# Editing a nanobody against RecX

RecX is a bacterial regulator of the recombination protein RecA. Our target is a RecX from Ignavibacteriota, possibly a single domain of it, and the binder is a 112-residue nanobody.

Target sequence: MQRITAIEPQKRKGRYNVFLDEEFAFGADKETIFHFGLRKNDELSDEKINEIRDYDEFNLGKKTAFSFLGYKPRTEKELIKKLKEKKISVKNIEKTLKVLKDLKYLDDGQYAKMYLEEKLSRKPAGKRLISMKLAEKGIKKEVIENVMASQYSEEKEKKKAKELLIKYLKKVRAKSDLDKKQKCYRFLLSRGFDYEIVKSVCSIESTD

Starting nanobody: EVQLVESGGGLVQAGGSLRLSCVASGINVGERMMAWYRQPPGNERDWVATIFLDYTFYADSVKGRFTVSRDNAKNTLYLQMNSLEPEDTATYYCWDRRSMIWGQGTLVTVSS

Predicted complex (target, then binder):
Amino acid sequence: MQRITAIEPQKRKGRYNVFLDEEFAFGADKETIFHFGLRKNDELSDEKINEIRDYDEFNLGKKTAFSFLGYKPRTEKELIKKLKEKKISVKNIEKTLKVLKDLKYLDDGQYAKMYLEEKLSRKPAGKRLISMKLAEKGIKKEVIENVMASQYSEEKEKKKAKELLIKYLKKVRAKSDLDKKQKCYRFLLSRGFDYEIVKSVCSIESTD
Amino acid sequence: EVQLVESGGGLVQAGGSLRLSCVASGINVGERMMAWYRQPPGNERDWVATIFLDYTFYADSVKGRFTVSRDNAKNTLYLQMNSLEPEDTATYYCWDRRSMIWGQGTLVTVSS
């Protein structure tokens, strides 16, 4: 058993230094102190001290997550990376993720839907390119596939490919009709459109 | 259906103040992570401030000048903007983090 001999504010607002038996023991935020009702002369077991420190780290994890998610939408991978940078334990990372998922503020499917909608409204790209970008953000393949199936139909992708091709055709320079088709084909593939969509839109099927 | 309607924008001189309002329906602002964003003319939307429970967070460019708050009885989110500068000129949007719904925006113009 050790006795709290002092609780002193740090320079950083809302954090305190807790002293046990006249020696510095741990830092804690105001919420941790309030939750455990910590006061001068309280006696703490080693087990209780560990419980307090673990709770404080969890509070830091939650505050970090709320700040990070409050700035803009984030994927689960991005949040895990941020929490690791703050030295949050694996156990408290898992607890933090559960809190956010239960509150519905961490949802990679919702992230993918929002990302797709924004991409399609600004500068169209094909399913392959958008799927690759979502995978780079750490979204699981099955989640990406479900979002694409529900939000980016073959017909919609074809429409977007046509829209982009029309703009490209206004500026393309080609030596022949064949050269023109090859340039259109290459352009749409570079934008990540499905092979069958590109063939249909560029009339490449007639040259097979 | 989630709806967010911003108001309180207008023309103000540098150094002045404005208070923006965002009236919500279909959600309870007291239970939601909500934010203000702004879109300067010809630019992307920039995050301004977020409120969730007792937490508030601010972009560095507005910290100390802007205050986000809410009135749960009126289901309304507020942005108090003080010491306004010409670079604060933008369309201001409120946003519900969970539904990802935006308001229609309110224009703030700060003249020099």

The site spans helices and loops of RecX. One stretch runs from Lys63 through Phe66 and Gly70 to Pro73, and another from Leu103 through Tyr105 to Met114. Numbering is sequential along each chain, with no antibody scheme. All structures and binding effects here are computed, not measured.

Each round applies script-chosen edits to the parent sequence, meaning the best design so far.

## CDR2 and the helix carrying RecX Phe66

Do R32W and Y55Q leave the nanobody's affinity intact? No, predicted affinity drops sharply. In CDR2, Tyr55 rests against RecX Lys63 and Phe66, while Arg32 in CDR1 only grazes target Tyr105. The variant cannot be placed reliably, so its contacts are unknown. Glutamine may be a poor substitute for a ring lying against phenylalanine and lysine's long hydrocarbon stem.

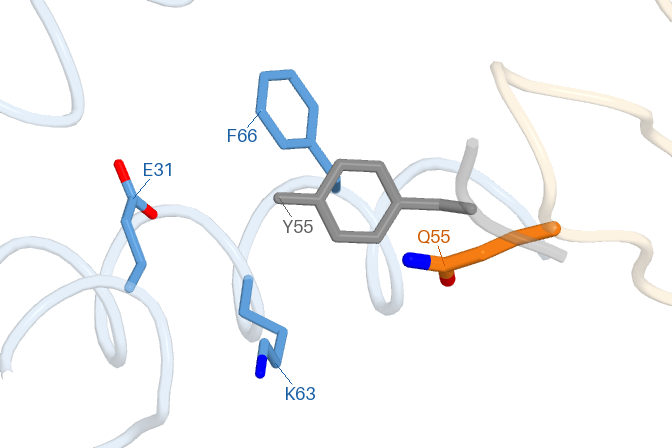
Y55Q, with the old side chain in gray, the new in orange, and RecX Glu31, Lys63 and Phe66 in blue. These views use one predicted model apiece and draw its polar contacts as dashes; only those that persist from model to model count as bonds in the text.

Do T50D and F57S give better affinity than the parent sequence has? No, modelled affinity is far poorer, and no convincing complex emerges. The binder's Thr50 hydrogen-bonds to the backbone of RecX Gly70, and its CDR2 neighbor Phe57 covers target Phe66 and Ser67. Aspartate may bury a charge against the helix, while serine offers little packing surface.

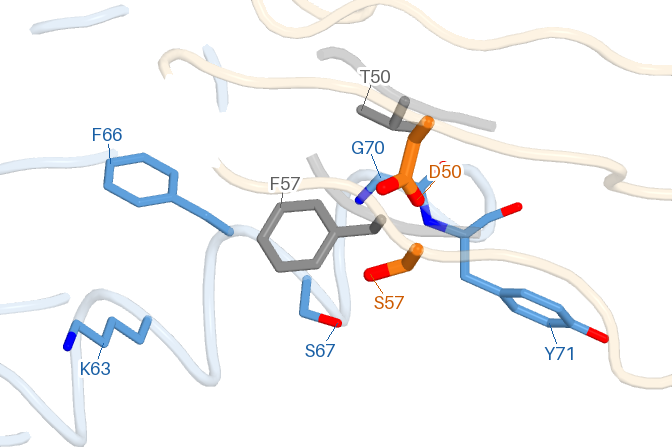
T50D and F57S beside RecX Phe66, Ser67 and Gly70.

## CDR3 and CDR2 around RecX Tyr105

Does pairing F57S with R97V give RecX a stronger partner? No, the prediction is a much weaker one, with no dependable binding position. Arg97 in CDR3 hydrogen-bonds to the backbones of target Leu69 and Tyr105, which valine's side chain cannot do. But F57S has now featured in two heavy losses and could account for both.

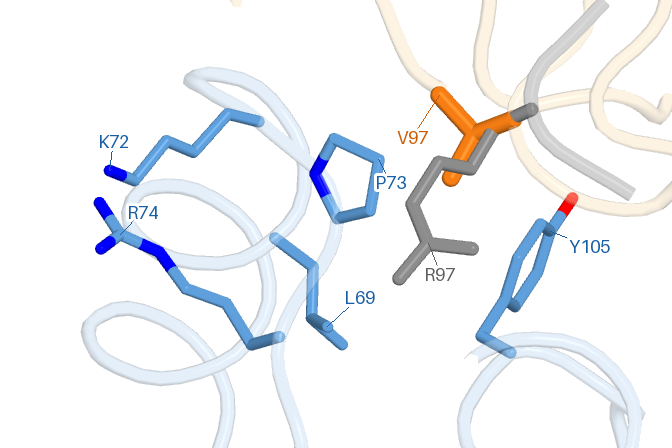
R97V near RecX Leu69, Lys72 and Tyr105.

How does a variant with R32I and S99F fare against the parent sequence? It is predicted to fare far worse, and its placement is uncertain. The binder's Arg32 hardly reaches RecX Tyr105, and Ser99 in CDR3 has no consistent partner, so the contacts do not explain the loss.

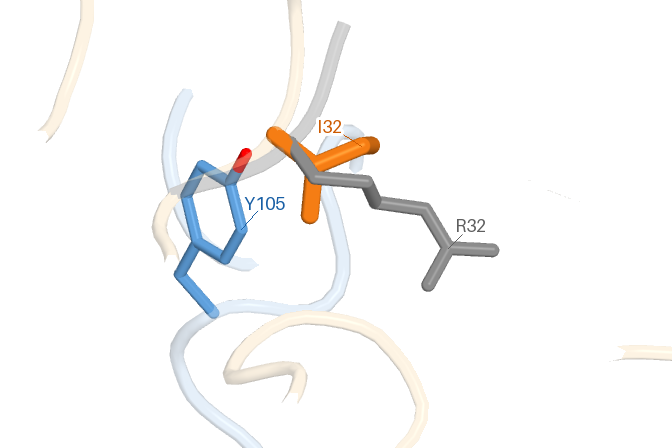
R32I next to RecX Tyr105.

Does affinity survive T50Q, F52L and W95F? No, computed affinity falls steeply, leaving no trustworthy view of the new contacts. In the parent sequence, Phe52 of CDR2 nestles among RecX Phe66, Leu103 and Tyr105, and Trp95 of CDR3 leans on target Pro73. Both replacements stay hydrophobic but shrink, whereas glutamine may be too long for Thr50's spot against RecX Gly70.

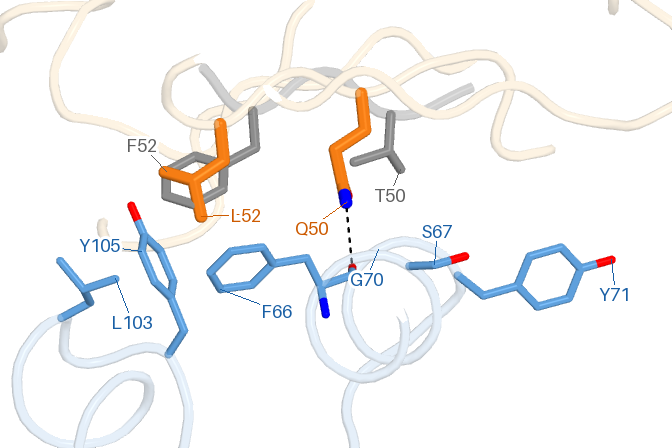
F52L and T50Q with RecX Phe66, Gly70, Leu103 and Tyr105.

Do T50P, F52M and R97K improve on the parent sequence's affinity? No, expected affinity is much poorer, and the binding geometry is unresolved. Proline removes the hydroxyl that binder Thr50 offers RecX Gly70 and may distort the strand. Methionine keeps position 52 greasy and lysine keeps position 97 positive, though both change shape and could share the blame.

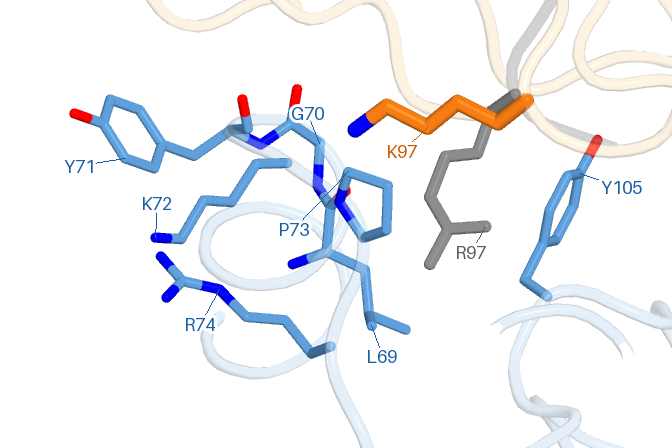
R97K, laid onto the earlier design's pose, near RecX Leu69, Lys72 and Tyr105.

## The aromatic patch at RecX Phe66

Do E31N and Y55V make the nanobody a stronger partner? No, it is modelled as far weaker, without a settled orientation. The binder's Glu31, in CDR1, only brushes RecX Tyr105. That makes Y55V the likelier cause, since valine probably cannot reach across target Lys63 and Phe66 as tyrosine does.

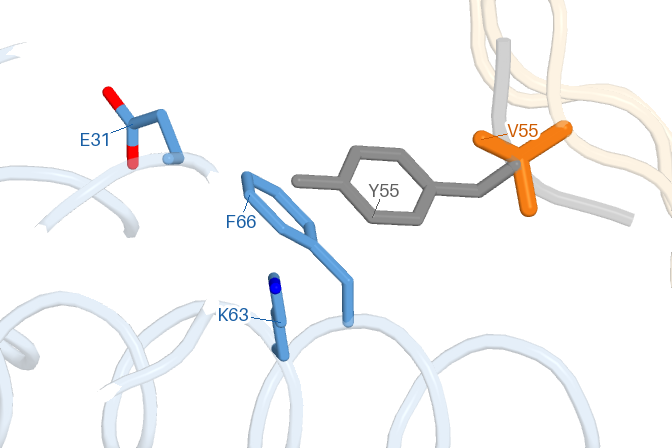
Y55V with RecX Lys63, Phe66 and the target's own Glu31.

How does the nanobody fare with F57I and R97F? Much worse, by prediction, and it cannot be positioned with any certainty. Isoleucine keeps position 57 hydrophobic but lacks a flat face for RecX Phe66. At position 97, a rigid ring replaces the flexible arginine that reaches the target backbone. Either could spoil the fit.

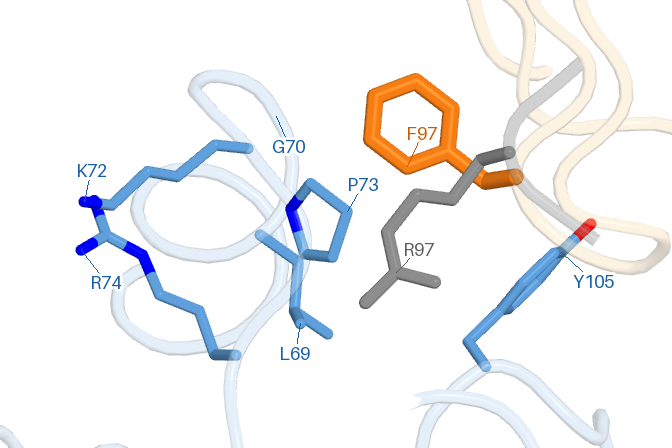
R97F beside RecX Leu69, Gly70, Lys72 and Tyr105.

Is affinity preserved after F52D and W95M? No, predicted affinity plunges, and no reliable complex results. Aspartate would bring a charge into the hydrophobic patch of RecX Phe66, Leu103 and Tyr105, where shedding water is probably costly. Methionine also removes the binder's ring from against target Pro73.

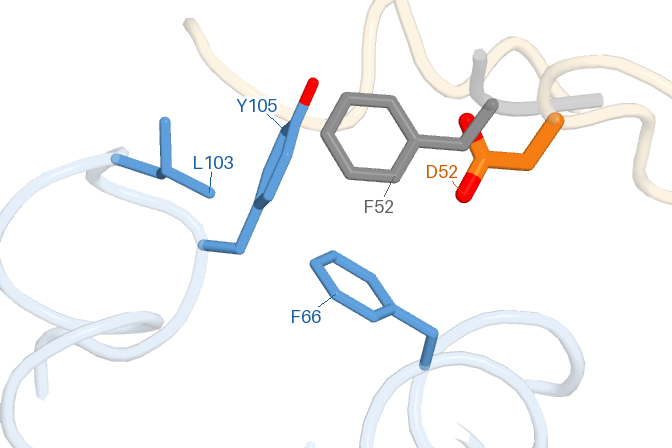
F52D facing RecX Phe66, Leu103 and Tyr105.

Do F52I and F57Q raise affinity above that of the parent sequence? No, computed affinity is far lower, and the new contacts cannot be read. Both original phenylalanines press on RecX Phe66. Removing them together, with a polar replacement at binder position 57, may leave that ring poorly covered. The starting nanobody remains the parent sequence.

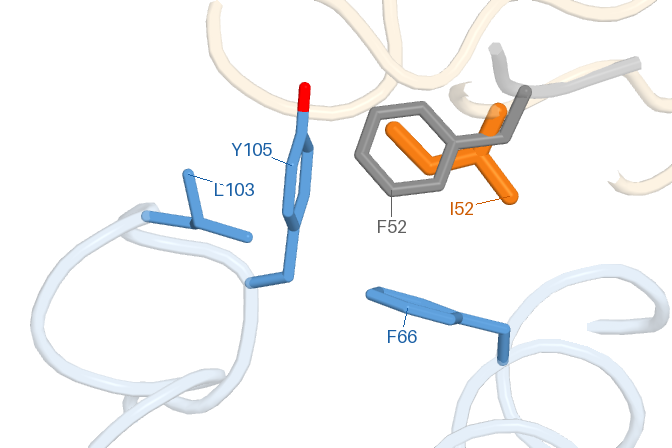
F52I alongside RecX Phe66, Leu103 and Tyr105.

## CDR3 and the loop at RecX Pro73

Do T56I and M100F give RecX a stronger partner? Yes, a stronger one is predicted, and both edits carry forward. In CDR3, Phe100 lies against target Pro73, Gln110 and Met114, just as methionine does. A broader, stiffer side chain may fill that space better. Position 56 in CDR2 makes no lasting contact before or after, although an indirect contribution is possible.

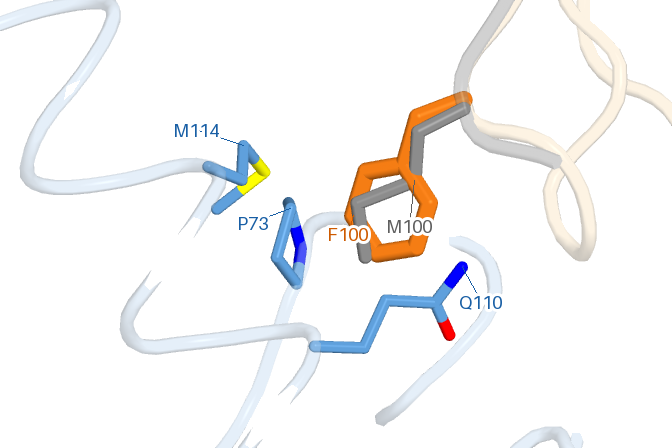
M100F among RecX Pro73, Gln110 and Met114.

How does adding M34I and R97M compare with this new parent sequence? The variant is predicted to fare better, and both edits are kept. The binder gives up Arg97's packing and backbone hydrogen bonds with RecX Leu69 and Tyr105, and Met97 settles against target Gly70 and Lys72. A flexible, neutral chain may suit the neighborhood of that lysine better than a positive one.

Position 34 in CDR1 has no steady contact either way, but could influence the loop's shape. The binder's adjacent Met33 gains contact with RecX Leu69, while its Phe57 loses a contact the parent sequence makes with target Lys63.

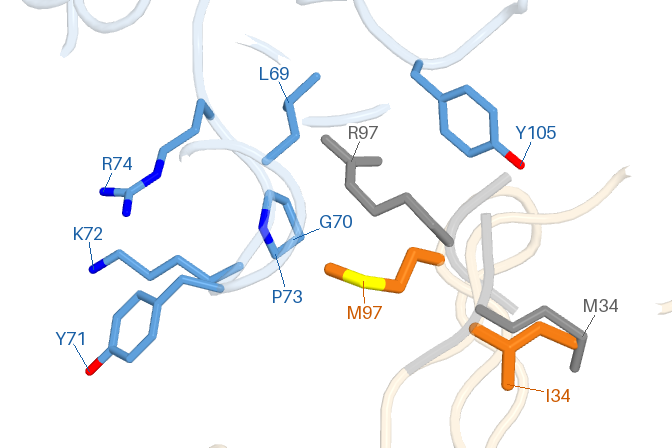
R97M and M34I with RecX Leu69, Gly70, Lys72 and Tyr105.

## The surface from RecX Lys63 to Met114

Do R32W, F52R and Y55D leave affinity intact? No, modelled affinity drops heavily, with no clear binding arrangement. The binder's Phe52 and Tyr55 both touch RecX Phe66, and making both charged probably suits that nonpolar ring poorly. Tryptophan also adds bulk where binder Arg32 merely skims target Tyr105.

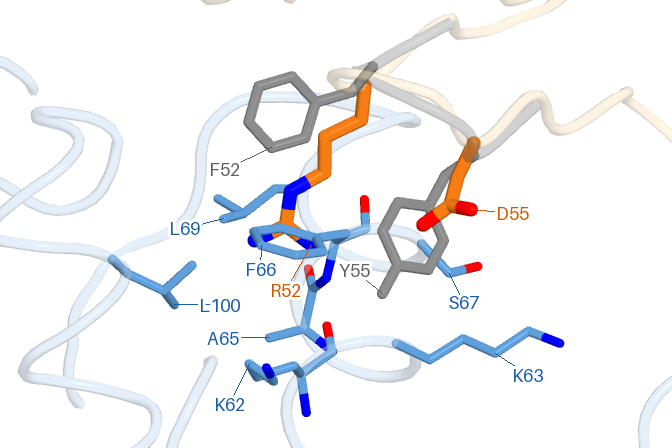
F52R and Y55D, laid onto the earlier design's pose, near RecX Lys63, Phe66 and Leu69.

Do F57L and F100Y offer better affinity than the parent sequence? No, predicted affinity is far poorer, despite the conservative chemistry. The binder's Leu57 keeps RecX Ser67 but loses Phe66, and its Tyr100 keeps target Pro73 and Met114 but loses Gln110. Binder Phe52 also slips off RecX Leu103, although framework Glu44 gains packing against target Arg122. Leucine may lack the reach, and tyrosine's hydroxyl may be awkward to accommodate.

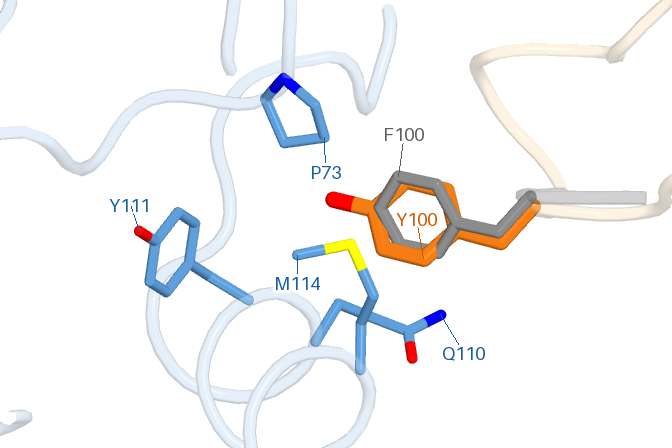
F100Y with RecX Pro73, Gln110, Tyr111 and Met114.

Do M33Y and F57N produce a stronger partner for RecX? No, a much weaker one is expected, and where it would sit is unclear. Met33 in CDR1 fits among target Phe66, Leu69 and Tyr105, a space that tyrosine may overcrowd. Asparagine puts a small polar group where binder Phe57 covers the helix.

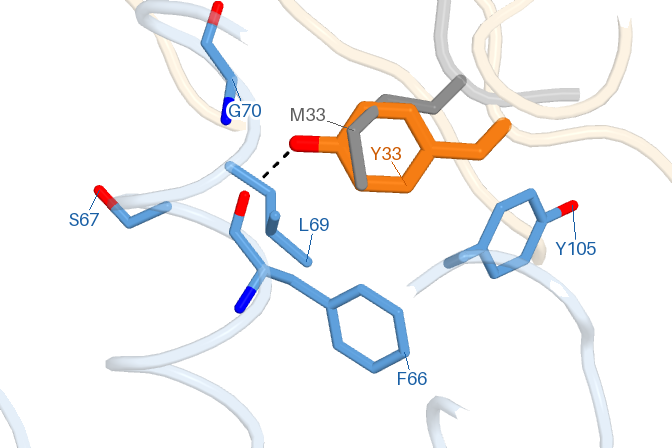
M33Y amid RecX Phe66, Leu69, Gly70 and Tyr105.

How does a variant with F52V, W95R and S99Q fare against the parent sequence? It is computed to fare better, and all three edits are kept. The binder's Arg95 retains tryptophan's contact with RecX Pro73 and adds a salt bridge to Glu118, a plausible source of the gain, though no variant isolates it. Its Val52 still meets target Phe66 and Tyr105 but not Leu103, and its Gln99 just grazes target Gln110.

Nearby contacts shift too. The backbone hydrogen bond to RecX Tyr105 passes from binder Met33 to binder Glu31, and Met33 takes over from Met97 against target Gly70. The binder's Leu53 now reaches RecX Phe66, while its Arg98 stops packing against Tyr105.

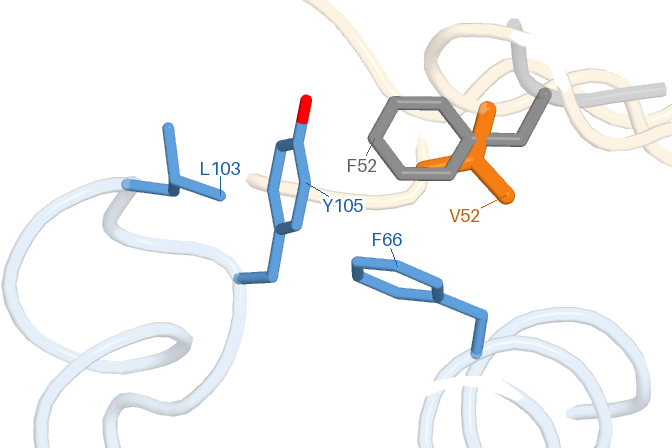
F52V beside RecX Phe66, Leu103 and Tyr105.

## The whole interface

This variant is the best overall and is predicted to bind far better than the starting nanobody. It carries M34I, F52V, T56I, W95R, R97M, S99Q and M100F.

Final nanobody: EVQLVESGGGLVQAGGSLRLSCVASGINVGERMIAWYRQPPGNERDWVATIVLDYIFYADSVKGRFTVSRDNAKNTLYLQMNSLEPEDTATYYCRDMRQFIWGQGTLVTVSS

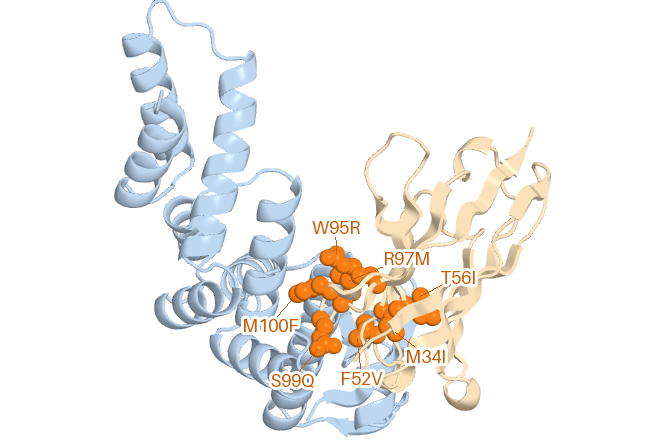
The final complex, with RecX in pale blue, the nanobody in pale orange, and side chains that differ from the start as orange spheres.

Every round combines edits, so preferences at single positions are inferences. The predictions favor hydrophobic cover for RecX Phe66, supplied by the binder's Met33, Val52, Leu53, Tyr55 and Phe57. Position 52 can be small, but every variant lacking the ring at 55 or 57 does far worse. So does every variant replacing Thr50, which joins framework Tyr37 and Trp47 in hydrogen-bonding to the target backbone at Gly70 and Tyr71.

In CDR3, the predictions favor a long, positive side chain at 95 for RecX Glu118, a flexible neutral one at 97 beside RecX Lys72, and phenylalanine at 100 against RecX Pro73, Gln110 and Met114. They argue against putting charges on the Phe66 patch, and suggest caution with extra bulk at binder position 33, a hydroxyl at 100, or a hydrophobic replacement for Arg32.